The target was a bacterial NUDIX domain-containing protein.

Target sequence: MHDNELWQKYEQNGTPTQGIGYSPAEFKSHPDEVMGNSHIWFWKKDATDSPEILLQKRSMTKVSKPGMFHISAGGHINIGESPVVAAVRETVEEMGININPSKLYYVGSMRIVRINPNSIVNVYLYELKGDEKFEYLDGEVDSVEWRSLENFKMITQSPNEYNLVDQGSPYFSYVIDALEHISKD

Starting minibinder: MELTEEEKKEILEELKKDFPDYEEVSEEEAKRVLRERREEYEVWGIAVEKDKNGKVFWFLVRRKKK

Here is the predicted structure of the unmutated complex.
């Protein structure tokens, strides 16, 4: 993570503001400005052909939500990056693996209106083979856990009870619906 | 403290100014559009989080630009 990186600015309607980005400090100082994120949920089929989804446990050293379970990989979108490019980059940085951007499955976008930060979140699913060796190269990841889709449905009903970052019911509903759809094939 | 119905309406009216090219839909319709018409539409959720008042959600679809 580079403190001197510029994050892509977005219009309120989710369109990237071409050629304009701000530092993280600038976004924090101007809560009305909109930044972008890409979220990836990795999934696989288990030995019984049933879907599982991968949770990342955030490092205890993280400023925000330390030690909580969250998306498999993801983060901010740098100036000039598409959401897909950011997803690939964050996966390399956090999990030490390369993924094929053409195999990312778009799940939907969320416009998050918060005090700080204000954001656009682009959400993807990506199927793993299940034999990947993860390397947590940048110190942001403590561990990962595979969860059955049924367990995921249960914990997303009460995220705080299960130490899961609360993205809200509609966000999780989009992910679950999409995973159920693509895993049946 | 939960948002009053008046506060929710005010928030929605402000958000509509930002999304002039969208169509508001139900959550179920948004999921159907994502599954069946993803080549034609962007599927969006709008989440508003104000202080500790919880989240309010709206769903929209927006035709992709050529």

All structures and binding outcomes here were predicted computationally, and none was measured.

Round 1 placed Gly45→Asn, Ala47→Pro and Arg62→Lys in the starting binder, our first baseline, and shifted predicted binding unfavorably. Binder Gly45 and Ala47, in the first strand, had paired backbone to backbone with target Ser109, Arg111 and Val113, while Arg62 in the second strand only grazed target Asn13 and Thr15. The variant could not be docked reliably, so its contacts offered no way to assign the loss.

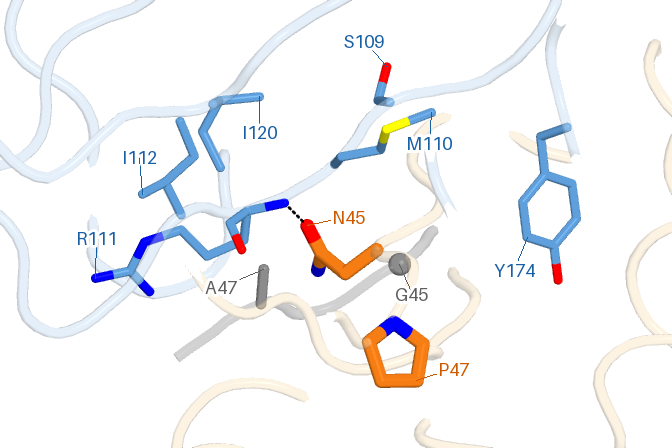
Gly45→Asn and Ala47→Pro near target Ser109, Met110 and Arg111, with old side chains gray, new ones orange and target residues blue. Throughout, dashed lines are the polar contacts of just the one model drawn; the text counts only contacts that most of the models share.

In round 2, the computed effect of Val43→Ile, Trp44→Ile and Val48→Gly was a decrease in binding. No dependable complex emerged. Binder Val43 had made backbone hydrogen bonds to target Tyr106 and Ser109, and Trp44 had spread over target Gly14, Ser109, Met110, Arg111 and Ile120. Isoleucine probably could not cover the same ground as the indole. Val48 had hardly met the target, but a glycine there may have loosened the strand.

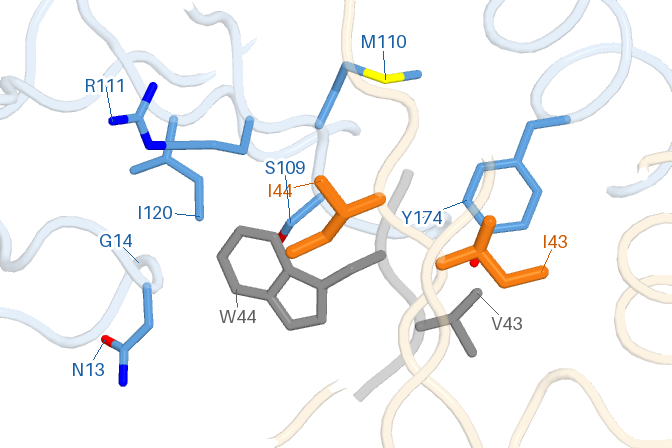
Trp44→Ile and Val43→Ile beside target Gly14, Ser109, Met110, Arg111 and Ile120.

With Trp44→Arg, Phe57→Asp and Arg62→Ser in round 3, predicted binding seemed far weaker than the baseline's. The model found no convincing placement. Binder Phe57, in the second strand, had rested on target Met110 and Pro170, a nonpolar patch that would poorly compensate a carboxylate for losing its water. Arginine at 44 would also have brought positive charge near target Arg111. Either could have mattered more than the peripheral swap at 62.

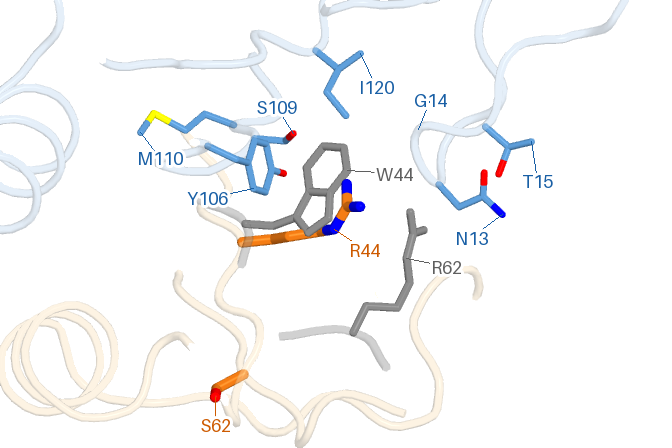
Trp44→Arg and Arg62→Ser with target Asn13, Gly14, Thr15, Met110 and Ile120.

Round 4 put Gly45→Asn, Ala47→Val and Glu49→Lys into the baseline and moved predicted binding favorably. Binder Asn45 kept the strand pairing and added a side chain that lay against target Met110 and Pro170 and hydrogen bonded to the Ser169 backbone. Val47 also kept its pairing while reaching target Met110 and Ile112. Lys49 leaned on target Ile115, giving up the glutamate's salt bridge to Arg114 and backbone bond to Val113. Filling space along the strand plausibly outweighed this and a few packing losses elsewhere. All three swaps were carried forward.

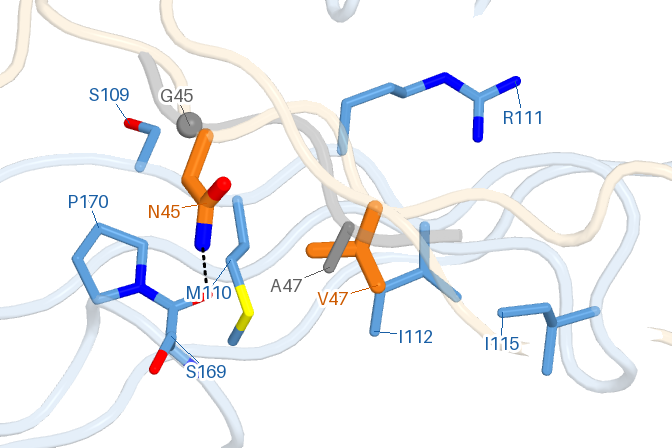
Gly45→Asn and Ala47→Val with target Met110, Ile112, Ser169 and Pro170.

For round 5's Tyr22→Trp, Arg32→Lys and Val47→Pro, the predicted change in binding was downward. Binder Tyr22, in a loop, had hydrogen bonded to the backbone of target Asn13, which the tryptophan merely brushed. Proline has no amide hydrogen to donate, and Pro47 lost the pairing with target Arg111 and Val113, retaining only contact with Met110. Binder Glu27 and Trp44 also lost some packing, while helix position 32 stayed off the interface. The losses were spread too widely to blame one swap.

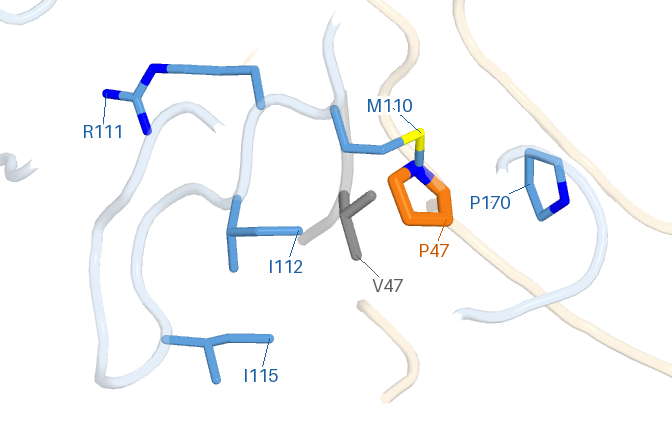
Val47→Pro near target Met110, Arg111 and Ile112.

Modelled binding of the round 6 variant, with Arg37→His, Val47→Pro and Leu60→Pro, looked stronger than the baseline's. Binder Pro47 again gave up the backbone bonds, this time settling against target Arg111. Pro60, in the second strand, largely withdrew from target Tyr174, and loop position 37 made no lasting contact before or after. The gains lay elsewhere, with binder Phe19 reaching target Gln12 and Trp58 bonding to the Ser169 backbone. A small rearrangement may have helped, but the swapped residues' own contacts did not explain the result. This became the baseline.

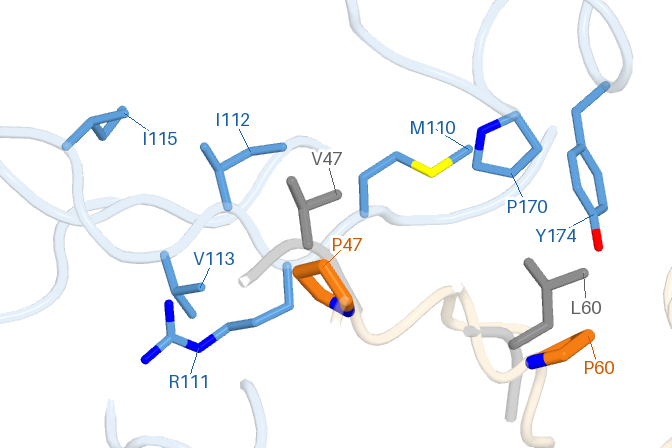
Val47→Pro and Leu60→Pro with target Arg111, Ile112, Val113 and Tyr174.

Round 7 introduced Leu34→Ser, Arg35→Gln and Arg38→Leu, which turned predicted binding sharply for the worse. The binder no longer had a well-defined position. In its second helix, Leu34 had nestled among target Tyr106, Val107, Gly108 and Tyr174, and Arg35 had formed a salt bridge with target Asp177 while lying against His181. Just past the helix, Arg38 had hydrogen bonded to target Tyr105. Removing a hydrophobic anchor and both neighboring polar links at once was probably too much.

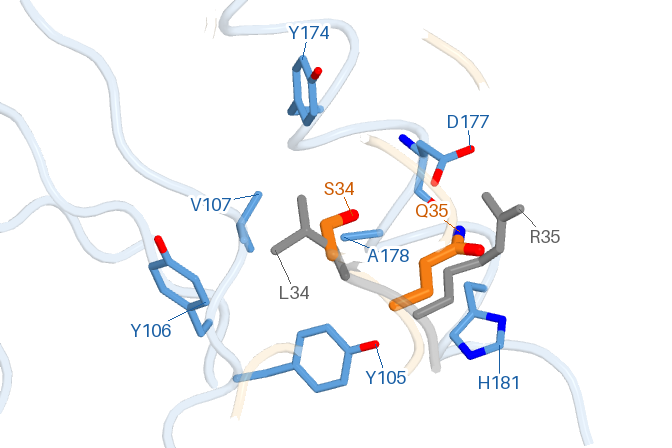
Leu34→Ser and Arg35→Gln, laid onto the baseline's pose, near target Tyr106, Val107, Tyr174, Asp177 and His181.

The computed result of Phe19→Ile, Glu27→Val and Arg35→Asn in round 8 was a large decrease in binding. Binder Ile19, in a loop, held on to target Asn13 but lost Gln12, and Val27, in the second helix, scarcely reached target Tyr174. Asn35 still hydrogen bonded to target Asp177 and contacted His181, yet a neutral amide could not reproduce the salt bridge. The shorter reach at all three positions and the missing charge were plausible causes.

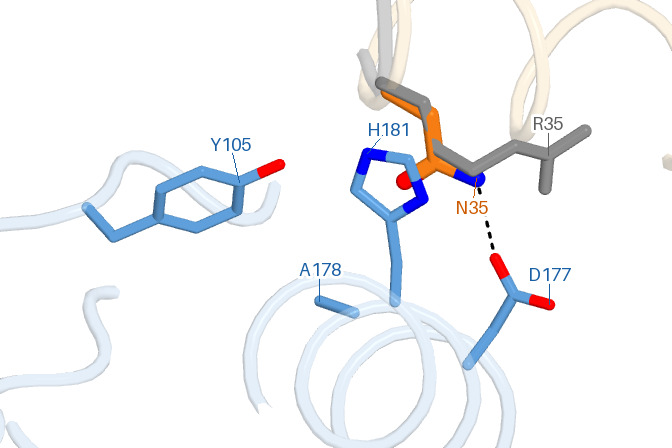
Arg35→Asn beside target Asp177 and His181.

In round 9, binding with Phe19→Met, Glu27→Gln and Glu42→Ala was predicted to be much weaker than the baseline's. These looked like mild changes. Methionine replaced the flat ring that had lain on target Gln12 and Asn13, glutamine kept the shape of the glutamate beside target Tyr174, and binder Glu42 had only skimmed target Tyr106. Still, no trustworthy complex was obtained. Two negative charges had gone, but the old contacts did not account for so large a drop.

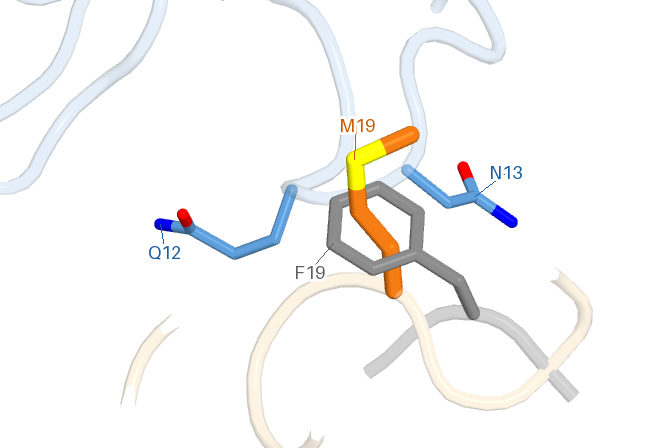
Phe19→Met near target Gln12 and Asn13.

Placing Leu34→Tyr, Ile46→Tyr and Pro47→Trp in the baseline for round 10 shifted expected binding very unfavorably. The docking became uncertain. Binder Leu34 had been enclosed by target residues 106 to 108 and Tyr174, where a tyrosine may not have fitted. Ile46 had lacked a persistent target contact, but Pro47 had sat directly against target Arg111, so its much larger replacement could have crowded the paired strands.

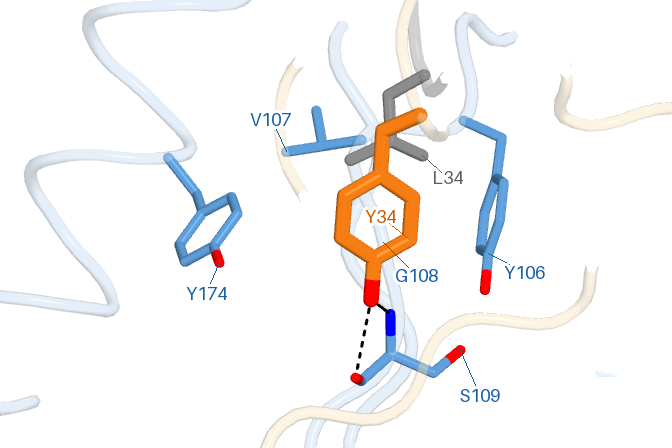
Leu34→Tyr among target Tyr106, Val107, Gly108 and Tyr174.

For Arg38→Met, Val43→Tyr and Asn45→Trp in round 11, the calculation gave a steep fall in binding. It settled on no credible arrangement. Methionine could not replace binder Arg38's side-chain hydrogen bonding at target Tyr105. Val43 and Asn45 had both paired with the target strand, and in this baseline Asn45 was tucked against target Met110, Pro170 and Tyr174, hydrogen bonding to the last. Two large rings there may have pushed the backbones apart.

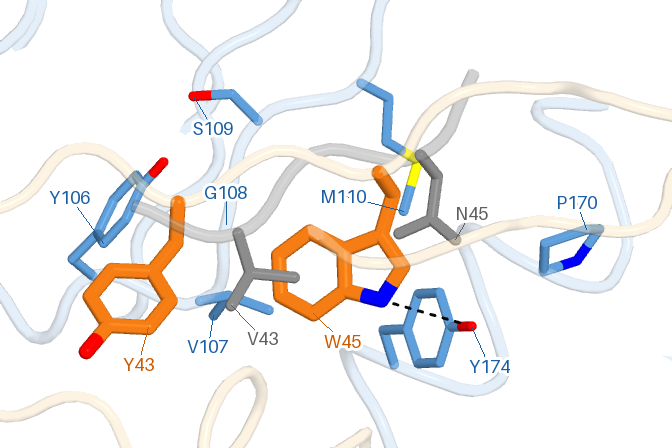
Asn45→Trp and Val43→Tyr with target Tyr106, Ser109, Met110, Pro170 and Tyr174.

Round 12 combined Tyr22→Trp, Glu24→Pro and Lys49→Glu, and predicted binding appeared stronger than the baseline's. Unlike in round 5, binder Trp22 kept the hydrogen bond to the backbone of target Asn13. Positions 24 and 49 had no stable target contacts either way, so the restored glutamate did not recover its original salt bridge. Binder Asp21 and Trp44 newly engaged target Asn13, and Trp58 met Met110, while Phe19 left Asn13 and Trp44 left Ser109 and Met110. Pro24 may have stiffened the loop, though no swap was tested alone. All three joined the baseline.

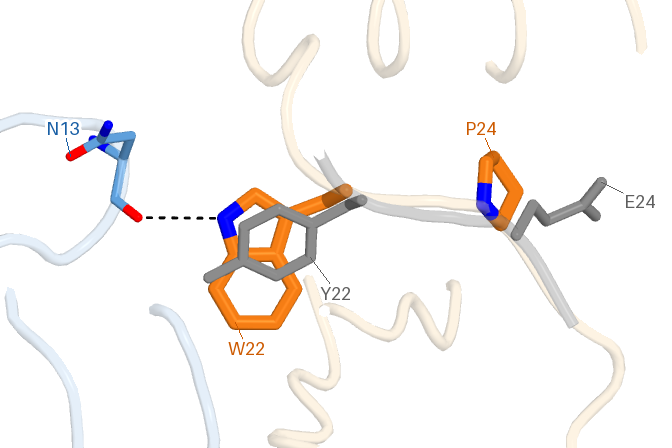
Tyr22→Trp and Glu24→Pro with target Asn13.

In round 13, Asp21→Leu, Arg38→Leu and Trp44→Arg in the baseline pushed modelled binding strongly in the unfavorable direction. The binder could not be placed with any assurance. Its Asp21 had hydrogen bonded to target Asn13 and its Arg38 to Tyr105, and leucine side chains can do neither. Trp44 had covered target Asn13, Gly14, Arg111 and Ile120. As in rounds 2 and 3, losing that broad ring was a likely contributor.

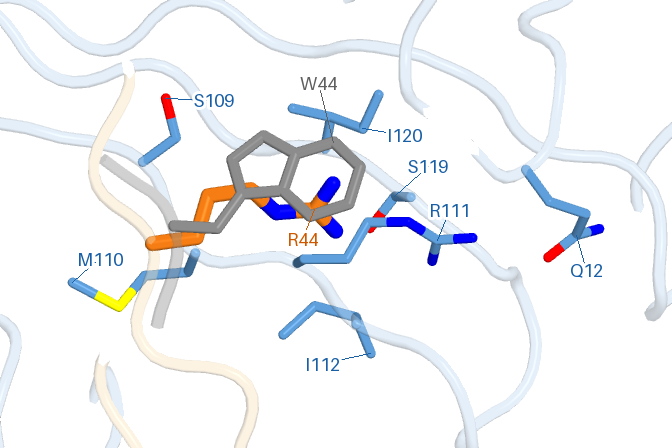
Trp44→Arg, laid onto the baseline's pose, near target Met110, Arg111 and Ile120.

The predicted change for round 14's Glu27→Leu, Arg35→Ala and Tyr41→Asp was a large loss of binding. Binder Leu27 actually touched more of the target, lying on Pro170, Ser173 and Tyr174. However, Ala35 abandoned target Asp177 and His181, and Asp41 lost the tyrosine's faint contact with target Tyr106. The binder shifted, breaking the hydrogen bonds from its Asp21 and Trp22 to target Asn13 and from its Lys31 to Ser173. The added packing apparently could not make up for the polar links that had positioned it.

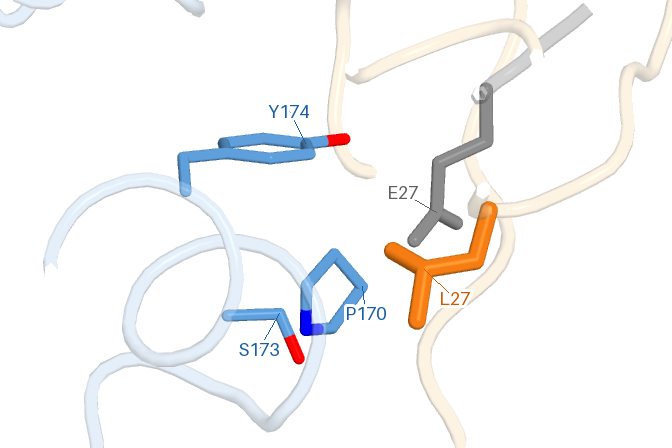
Glu27→Leu against target Pro170, Ser173 and Tyr174.

With Trp22→Tyr, Asn45→Asp and Pro60→Leu in round 15, computed binding came out far below the baseline's. The complex was poorly determined. Binder Tyr22 and Leu60 had both been accommodated in earlier baselines, which cast suspicion on Asp45. Aspartate has nearly the shape of asparagine, but would have put a charge against target Met110, Pro170 and Tyr174. The two reversions might also have fitted badly in this altered background.

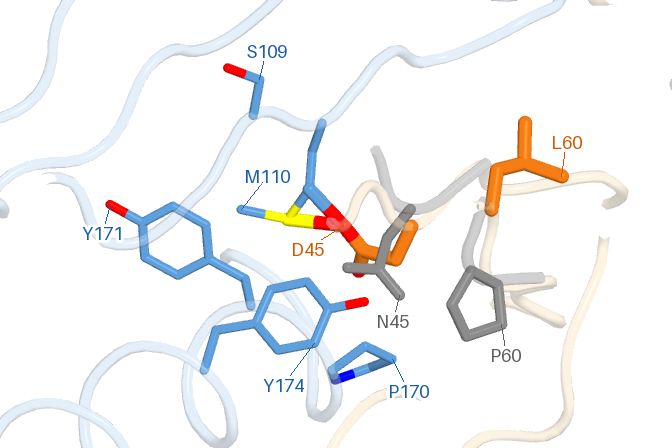
Asn45→Asp and Pro60→Leu near target Met110, Pro170 and Tyr174.

Round 16 brought Glu27→Gln, Asn45→Ala and Pro60→Lys into the baseline, with a strongly unfavorable shift in predicted binding. No reliable binding mode was found. Alanine at binder position 45 could still have paired through its backbone, but would have lost much of the packing and the hydrogen bond to target Tyr174. Binder Glu27 and, marginally, Pro60 had bordered the same tyrosine, so the three swaps may have jointly disturbed its surroundings.

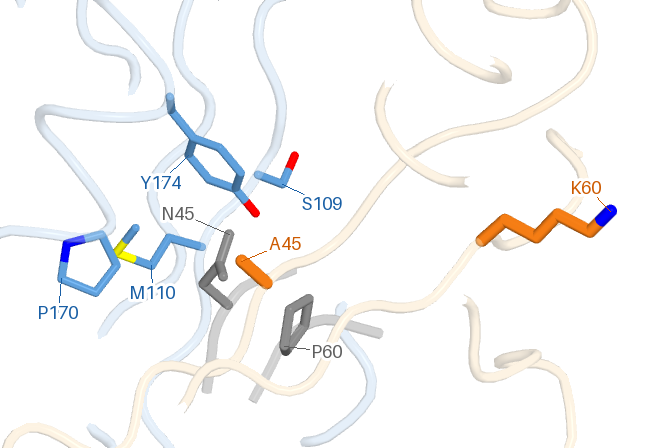
Asn45→Ala and Pro60→Lys near target Ser109, Met110, Pro170 and Tyr174.

The best design was the round 12 variant, predicted to bind far better than the start, with a confidently modelled interface. It carried Tyr22→Trp, Glu24→Pro, Arg37→His, Gly45→Asn, Ala47→Pro and Leu60→Pro.

Final sequence: MELTEEEKKEILEELKKDFPDWEPVSEEEAKRVLREHREEYEVWNIPVEKDKNGKVFWFPVRRKKK

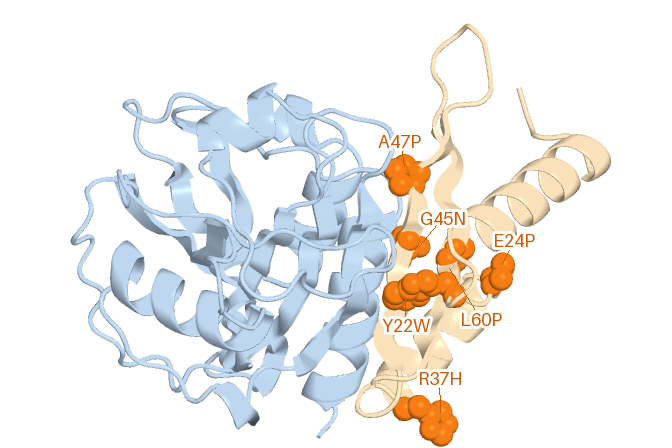
The whole final complex, with the target pale blue, the binder pale orange and side chains that differ from the start as orange spheres.

Because swaps always came in groups, the preferences at single positions remain inferences. The predictions favored a binder strand paired with target Ser109 and Arg111, with a compact valine at 43, a broad tryptophan at 44 and a neutral, hydrogen-bonding asparagine at 45 facing target Met110, Pro170 and Tyr174. Binder Trp58 covered the same methionine and proline, and Pro47 was accommodated only in some backgrounds.

Along the binder's second helix, they favored a medium-sized hydrophobic Leu34, Glu27 beside target Tyr174, Lys31 bonding to Ser173 and a positively charged Arg35 for Asp177. In the loops, binder Arg38 held target Tyr105, and Asp21 and Trp22 supplied hydrogen bonds to Asn13. The predictions argued against large rings at binder positions 34, 43, 45 and 47, new charges at 44, 45 or 57, and trading the polar residues at 27, 35 and 38 for uncharged ones.